# Substitutions in a minibinder against a Pseudomonas DUF3237 domain-containing protein

Target sequence: MNSPTYPQTAQLEHVMTLDVLIDQGEVLGRCADGYRVNYPILGGTFEGRGVSGRILPGGADTYRLRPDGVGELDARYSLMSADGDLINIHNIGLLLLTEQGKAMASRDIWPVPEAEYHCTCTPRFQVAEGALSWLGQQTFIGRVHYPSADRVLIHCFALPAGC

Starting binder: SSDLLLLYFIRQHLKRLARRFRENPEEVVEQFRRNPAQLRSYVEEFEELAEKSGGGNEEVIEELRKVLEEILRRVPAAA

In silico complex, binder last:
Amino acid sequence: MNSPTYPQTAQLEHVMTLDVLIDQGEVLGRCADGYRVNYPILGGTFEGRGVSGRILPGGADTYRLRPDGVGELDARYSLMSADGDLINIHNIGLLLLTEQGKAMASRDIWPVPEAEYHCTCTPRFQVAEGALSWLGQQTFIGRVHYPSADRVLIHCFALPAGC
Amino acid sequence: SSDLLLLYFIRQHLKRLARRFRENPEEVVEQFRRNPAQLRSYVEEFEELAEKSGGGNEEVIEELRKVLEEILRRVPAAA
């Protein structure tokens, strides 16, 4: 009888891309837990494995700049599939800039080049039972890109089952 | 450092106030007459921006200073 193995490596598989349109920031300012800005979500599109559609206007990223300089993304919004399925998303992420990226931002340059930031996230989905149940049955990791000041591009990856 | 990214957000906050004041100065003045503490908060953010900003920002800082000084003249309770 062979003992089970516990691999220390894994492959990620792309399952969905969200292209999120955001509004200008609505600044709360210095709060007890950091400097806060809300970014309303205006719409967008998504495309994934076996599901595609649009991002509904509404919701926001309730962004927080932590005292240690890490940006925390905290976005809640909804998607509508081409087949009429409503999907909720709650996406929490971390945005880190290089020192050069911070200096560029301090000179009113945003977005900064891809090399000057690292942004990752853990999107979670809520769906009704049915063909899209798999979205609520996995954990995902994502990579976030900023192609322009009003767009957020999110690639979502699954960790497929081992065996 | 962390201060540089904070200054980016403070500058965006103050620039938005400056745009609002240019577009509708009476609305902004009335807002702060009702809530002078809110204007004092903007002034504190400006002081932090002006103190911690490096070279290359002088024109933006001077523009924001002029806007805040004009609003303060019209809202003396915030002084």

All structures and binding effects described here are predicted by computation, not measured in a laboratory.

## 1. L4W

Binder L4, early in helix 1, rests against K102, A103 and S106 on a target helix. The calculation strongly disfavors tryptophan here. The mutant cannot be placed reliably on the target, possibly because the indole is too large to lie against that helix.

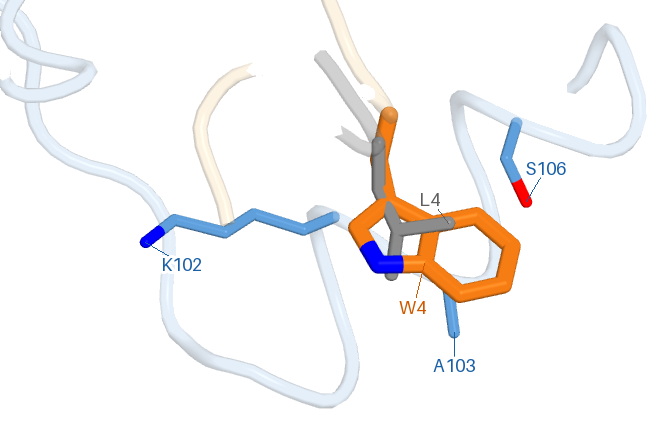
L4W beside target K102, A103 and S106, with the old side chain gray, the new one orange and target residues blue. Throughout, dashed lines are the polar contacts of just the one model drawn; only those that persist from model to model count as bonds in the text.

## 2. L6K

Binder L6 touches target Y35 and L65. Lysine is neither favored nor disfavored, so the starting design stays. K6 keeps Y35 but loses L65, while binder E44 gains a salt bridge to target R30. Lysine's flexible carbon chain may partly stand in for leucine.

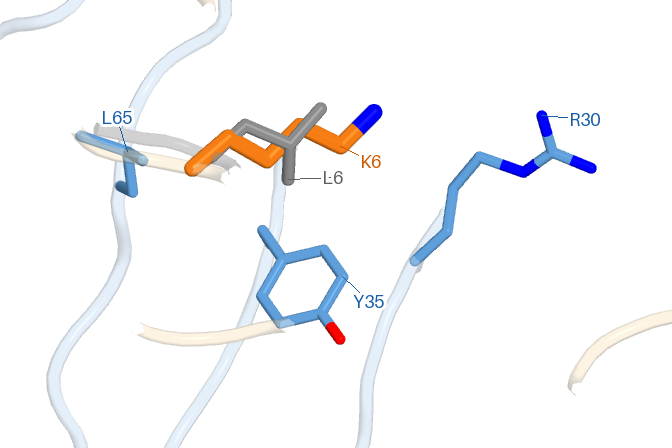
L6K with target R30, Y35 and L65.

## 3. K15V and E45L

Binder K15 forms a salt bridge with target D108, and binder E45, in helix 3, lies against target Y35 and hydrogen bonds to it. The pair is strongly disfavored, and its binding mode is uncertain. Neither new side chain can make those polar interactions, but their separate effects are unknown.

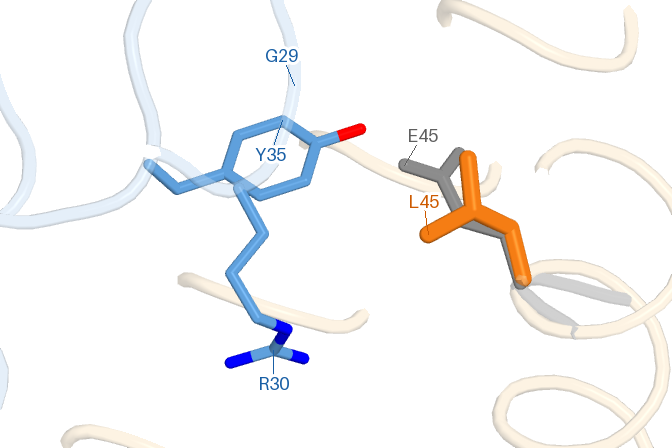
E45L laid onto the earlier design's pose, near target G29, R30 and Y35.

## 4. F9Q and I10W

Binder F9 sits among target Y35, V37, Y63 and L65, while its neighbor I10 touches Y35. This mutant is heavily disfavored and yields no dependable complex. A polar amide in a hydrophobic patch could be responsible, as could the added bulk next door.

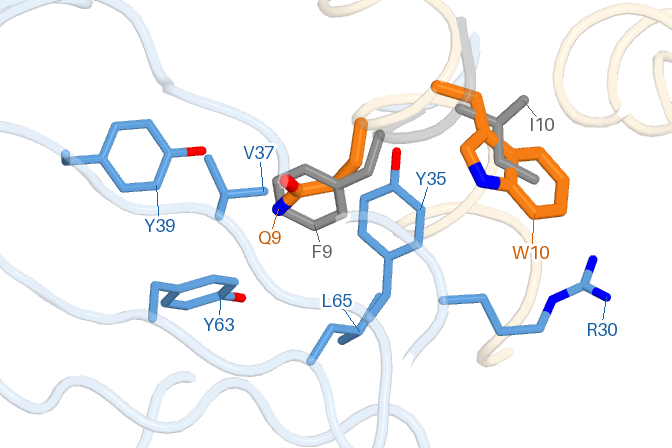
F9Q and I10W with target Y35, V37, Y63 and L65.

## 5. S1E and Y8I

Binder S1 makes a backbone hydrogen bond to target E99, and binder Y8 leans on target A105 and W110. The calculation disfavors the combination by a wide margin, leaving the binder's position unresolved. Glutamate might repel E99, or isoleucine might cover W110 less well than a ring does.

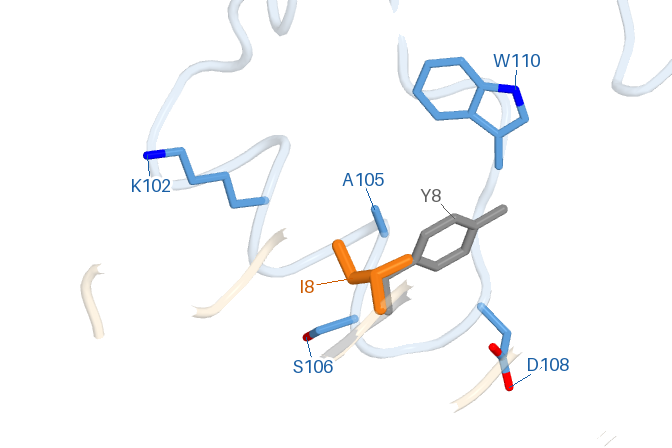
Y8I near target A105 and W110.

## 6. R11M

Binder R11 hydrogen bonds to the backbone of target S106 and lies against target D108. Methionine is favored, and this mutant becomes the best design so far. M11 keeps the D108 contact without the hydrogen bond. Perhaps an uncharged chain fills the space at a lower cost in shedding water.

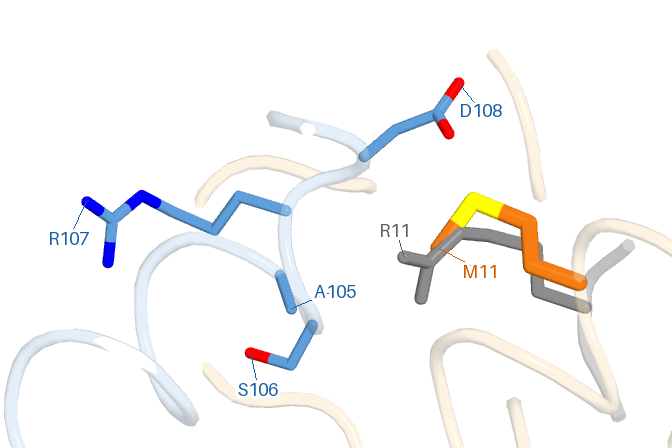
R11M beside target S106 and D108.

## 7. L5F and G55P

Binder L5 contacts target L65 and L97, whereas G55, in a binder loop, only grazes target R107. The calculation favors the pair, and both join M11 in the best design so far.

F5 keeps leucine's partners and also reaches target L95, A105 and W110, while binder L7 now meets target S106. P55 still only brushes R107. Fuller hydrophobic packing is a plausible explanation, but proline could also help by stiffening the loop, and neither substitution is tested alone.

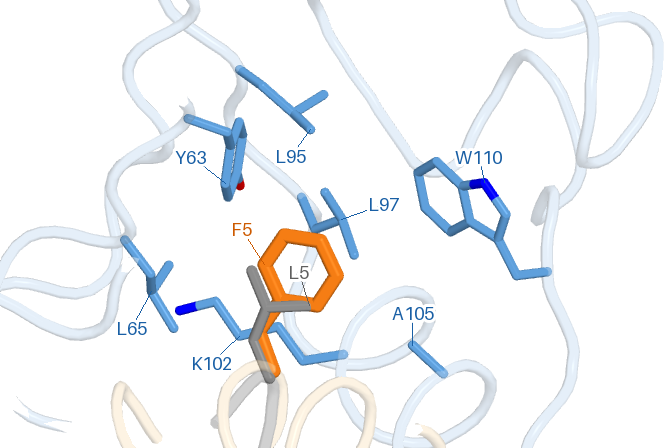
L5F among target L65, L95, L97, A105 and W110.

## 8. F9L

In the best design so far, binder F9 touches target Y35, Y63 and L65. Leucine is disfavored. It fails to reach Y63, and the contacts of binder F5 with target L95 and binder L7 with target S106 also disappear. The smaller side chain seems to underfill the patch and disturb its neighbors.

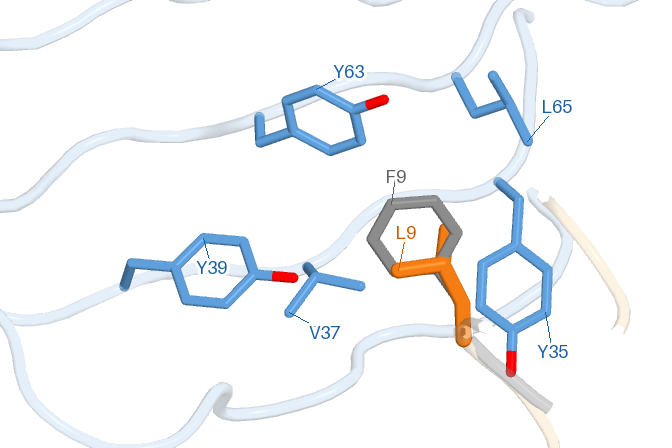
F9L with target Y35, Y63 and L65.

## 9. L6W

Binder L6 still lies against target Y35 and L65. The calculation disfavors tryptophan, even though W6 keeps both partners and adds target R30 and G34. The contacts alone do not explain this. Since lysine is tolerated, the position may accommodate a flexible chain more easily than a large, rigid ring.

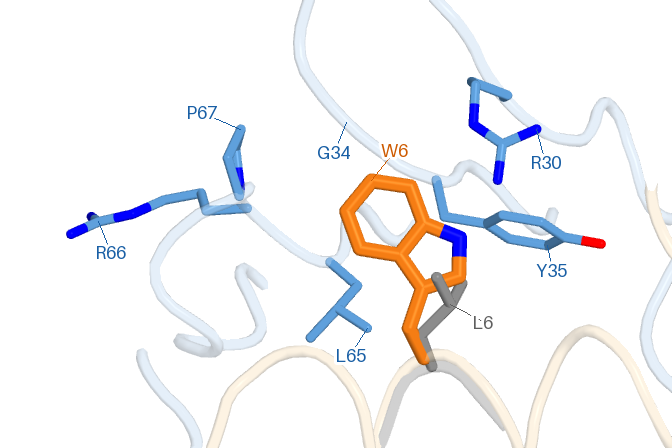
L6W near target R30, G34, Y35 and L65.

## 10. R16G

Binder R16, in helix 1, hydrogen bonds to the backbone of target G25. Glycine is favored and is carried into the best design so far. G16 makes no lasting contact with the target, and glycine usually destabilizes helices, so the cause is unclear. The arginine may have cost more to hold in place than its bond returned.

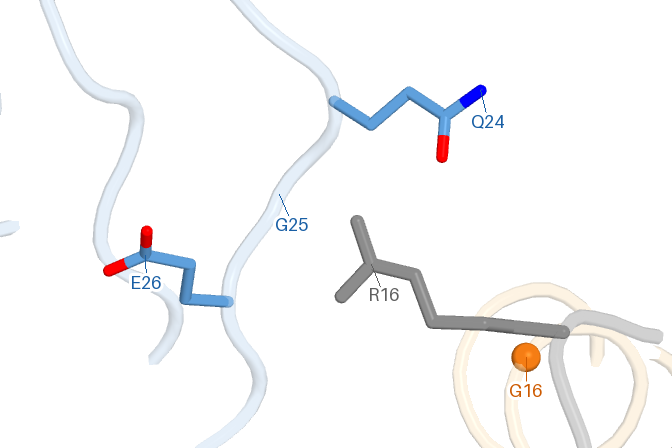
R16G beside target Q24, G25 and E26.

## 11. F9L and L64F

Binder F9 now contacts target Y35, V37, Y63 and L65, while binder L64, in helix 4, lies outside the interface. This combination is disfavored.

L9 misses Y63, and F64 stays clear of the target. Binder F5 trades target L95 for Y63, binder M11 gains target S106, and binder S2 loses target D68. The result resembles F9L alone, suggesting that F64 offers no rescue.

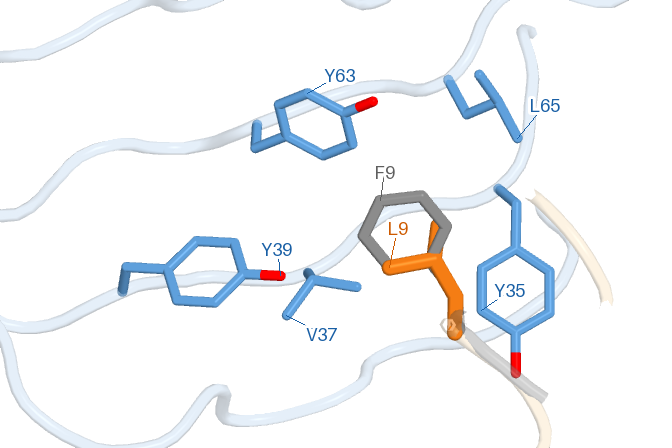
F9L among target Y35, V37, Y63 and L65.

## 12. F9L and V75A

The substitution at F9, in the same hydrophobic patch, is paired with one at V75, in the binder's tail away from the target. The calculation disfavors this mutant. L9 loses target V37 and Y63, and binder S2 and F5 part from target D68 and L95, respectively. A75 makes no steady contact, so position 9 is the likelier cause.

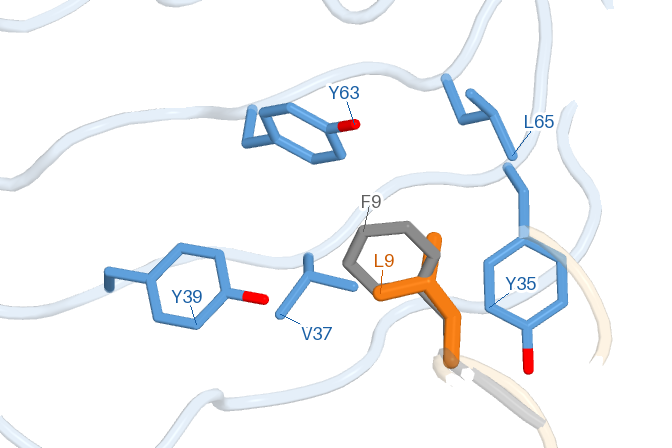
F9L near target Y35, V37, Y63 and L65.

## 13. N57M

N57, in a binder loop, hydrogen bonds to the backbone of target S106. The calculation is essentially indifferent to methionine, which is not kept. M57 rests against target R107 instead, and binder S2 loses target D68. The new packing may roughly offset what is lost.

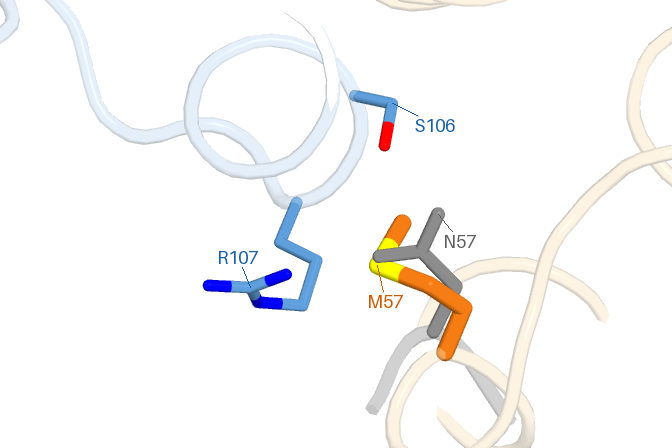
N57M with target S106 and R107.

## 14. E69S and A77V

Neither binder E69, in helix 4, nor A77, in the tail, engages the target. The calculation shows no real preference, and the best design so far stands. Both new residues also stay off the interface, which probably explains the indifference.

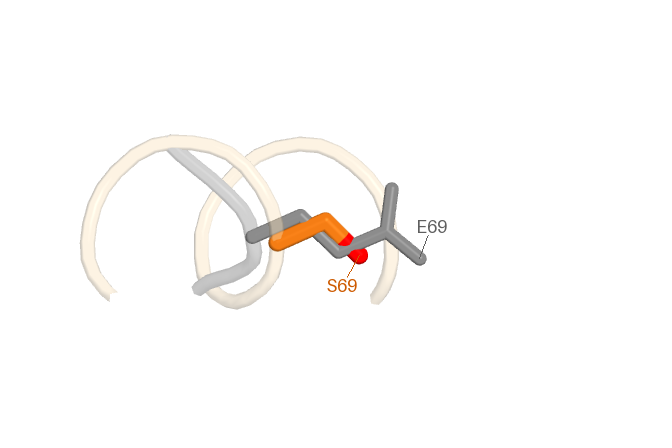
E69S, with no target residue close enough to draw.

## 15. F9L

Binder F9, against target Y35, V37, Y63 and L65, is replaced alone, this time with G16 present. Leucine is again disfavored. It retains only Y35 and L65, and binder S2 and F5 lose target D68 and L95, respectively. This reproduces the contact losses of mutant 12 without V75A, supporting the idea that the ring helps seat helix 1.

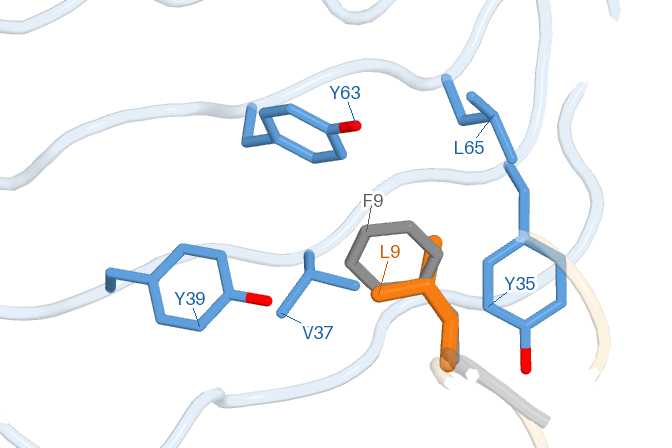
F9L beside target Y35, V37, Y63 and L65.

## 16. E59A

Binder E59 belongs to helix 4 and has no persistent partner on the target. Alanine comes out about even and is not adopted. It makes no contact either, so this charge appears to matter little for predicted binding.

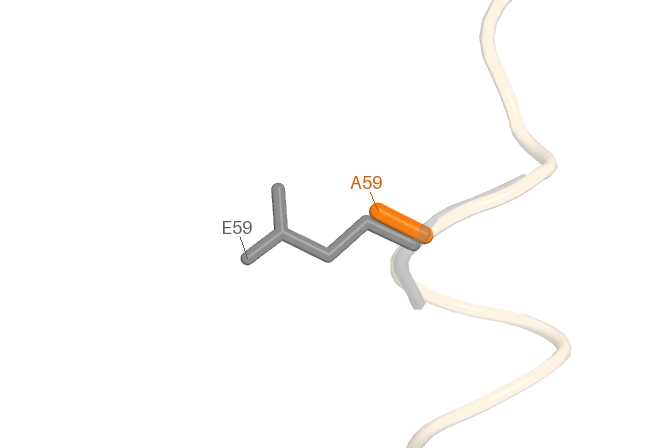
E59A, with no target residue near enough to show.

## 17. S2I and F9L

Binder S2 touches target D68, and binder F9 occupies its patch of target Y35, V37, Y63 and L65. Together the substitutions are disfavored.

I2 leaves D68, and L9 loses V37 and Y63. Binder D3 gains a salt bridge to target K102, but binder S1 loses its bond to target E99, and binder F5 its contact with target L95. The new bridge apparently cannot make up for these losses, and the separate effect of S2I is unknown.

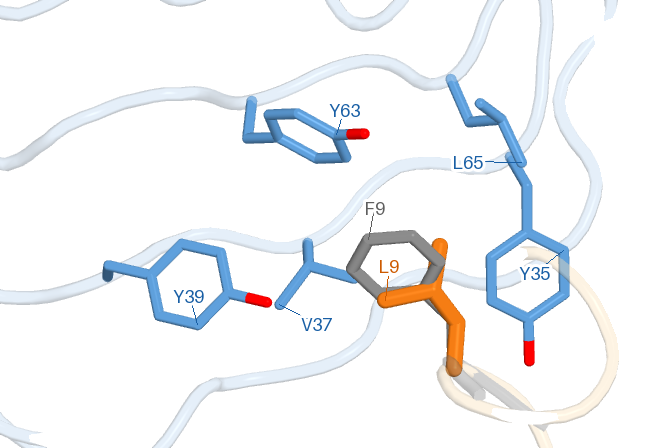
F9L with target Y35, V37, Y63 and L65 around it.

## 18. I10W

Binder I10 sits against target Y35. The calculation strongly disfavors tryptophan. W10 still touches Y35, so the contacts give no explanation, though its bulk may strain the local packing. I10W could therefore account for much of the result in mutant 4, leaving the effect of F9Q unresolved.

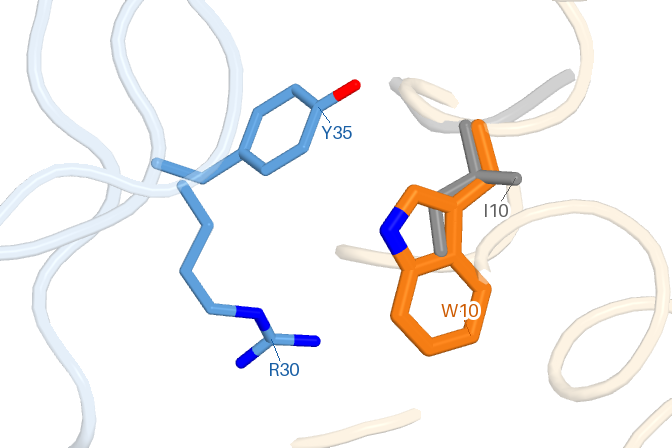
I10W near target R30 and Y35.

## The best design and what this target wants

The overall best is mutant 10, which carries L5F, R11M, R16G and G55P. It is strongly favored over the start, and its interface is predicted with confidence.

Final binder: SSDLFLLYFIMQHLKGLARRFRENPEEVVEQFRRNPAQLRSYVEEFEELAEKSGPGNEEVIEELRKVLEEILRRVPAAA

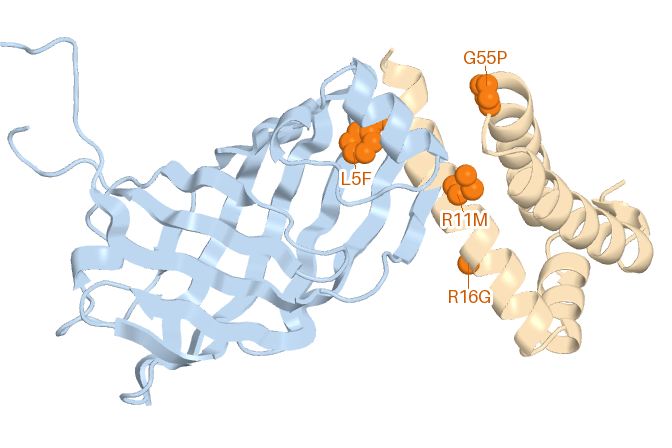
The final complex, with the target pale blue, the binder pale orange and the side chains that differ from the start as orange spheres.

The predictions favor a hydrophobic face on binder helix 1. F9, against target Y35, V37, Y63 and L65, has the best support, since every mutant with leucine there is disfavored. F5 spans target L65, L95, L97, A105 and W110, although its benefit is only seen together with P55. Binder Y8 also covers A105 and W110.

Beside these rings, the calculation prefers moderate size: leucine at 4, leucine or lysine at 6, and isoleucine at 10. Avoid tryptophan at all three. Methionine at 11 and glycine at 16 are each favored over arginine, despite giving up a hydrogen bond.

The modelled polar contacts join binder Q12 and K15 to target D108, binder H13 and E45 to target Y35, and binder E48 to target R30. None is tested alone, but replacing K15 and E45 together with hydrophobic residues is strongly disfavored. The substitutions tried at binder positions 57, 59, 69 and 77 make little difference to predicted binding.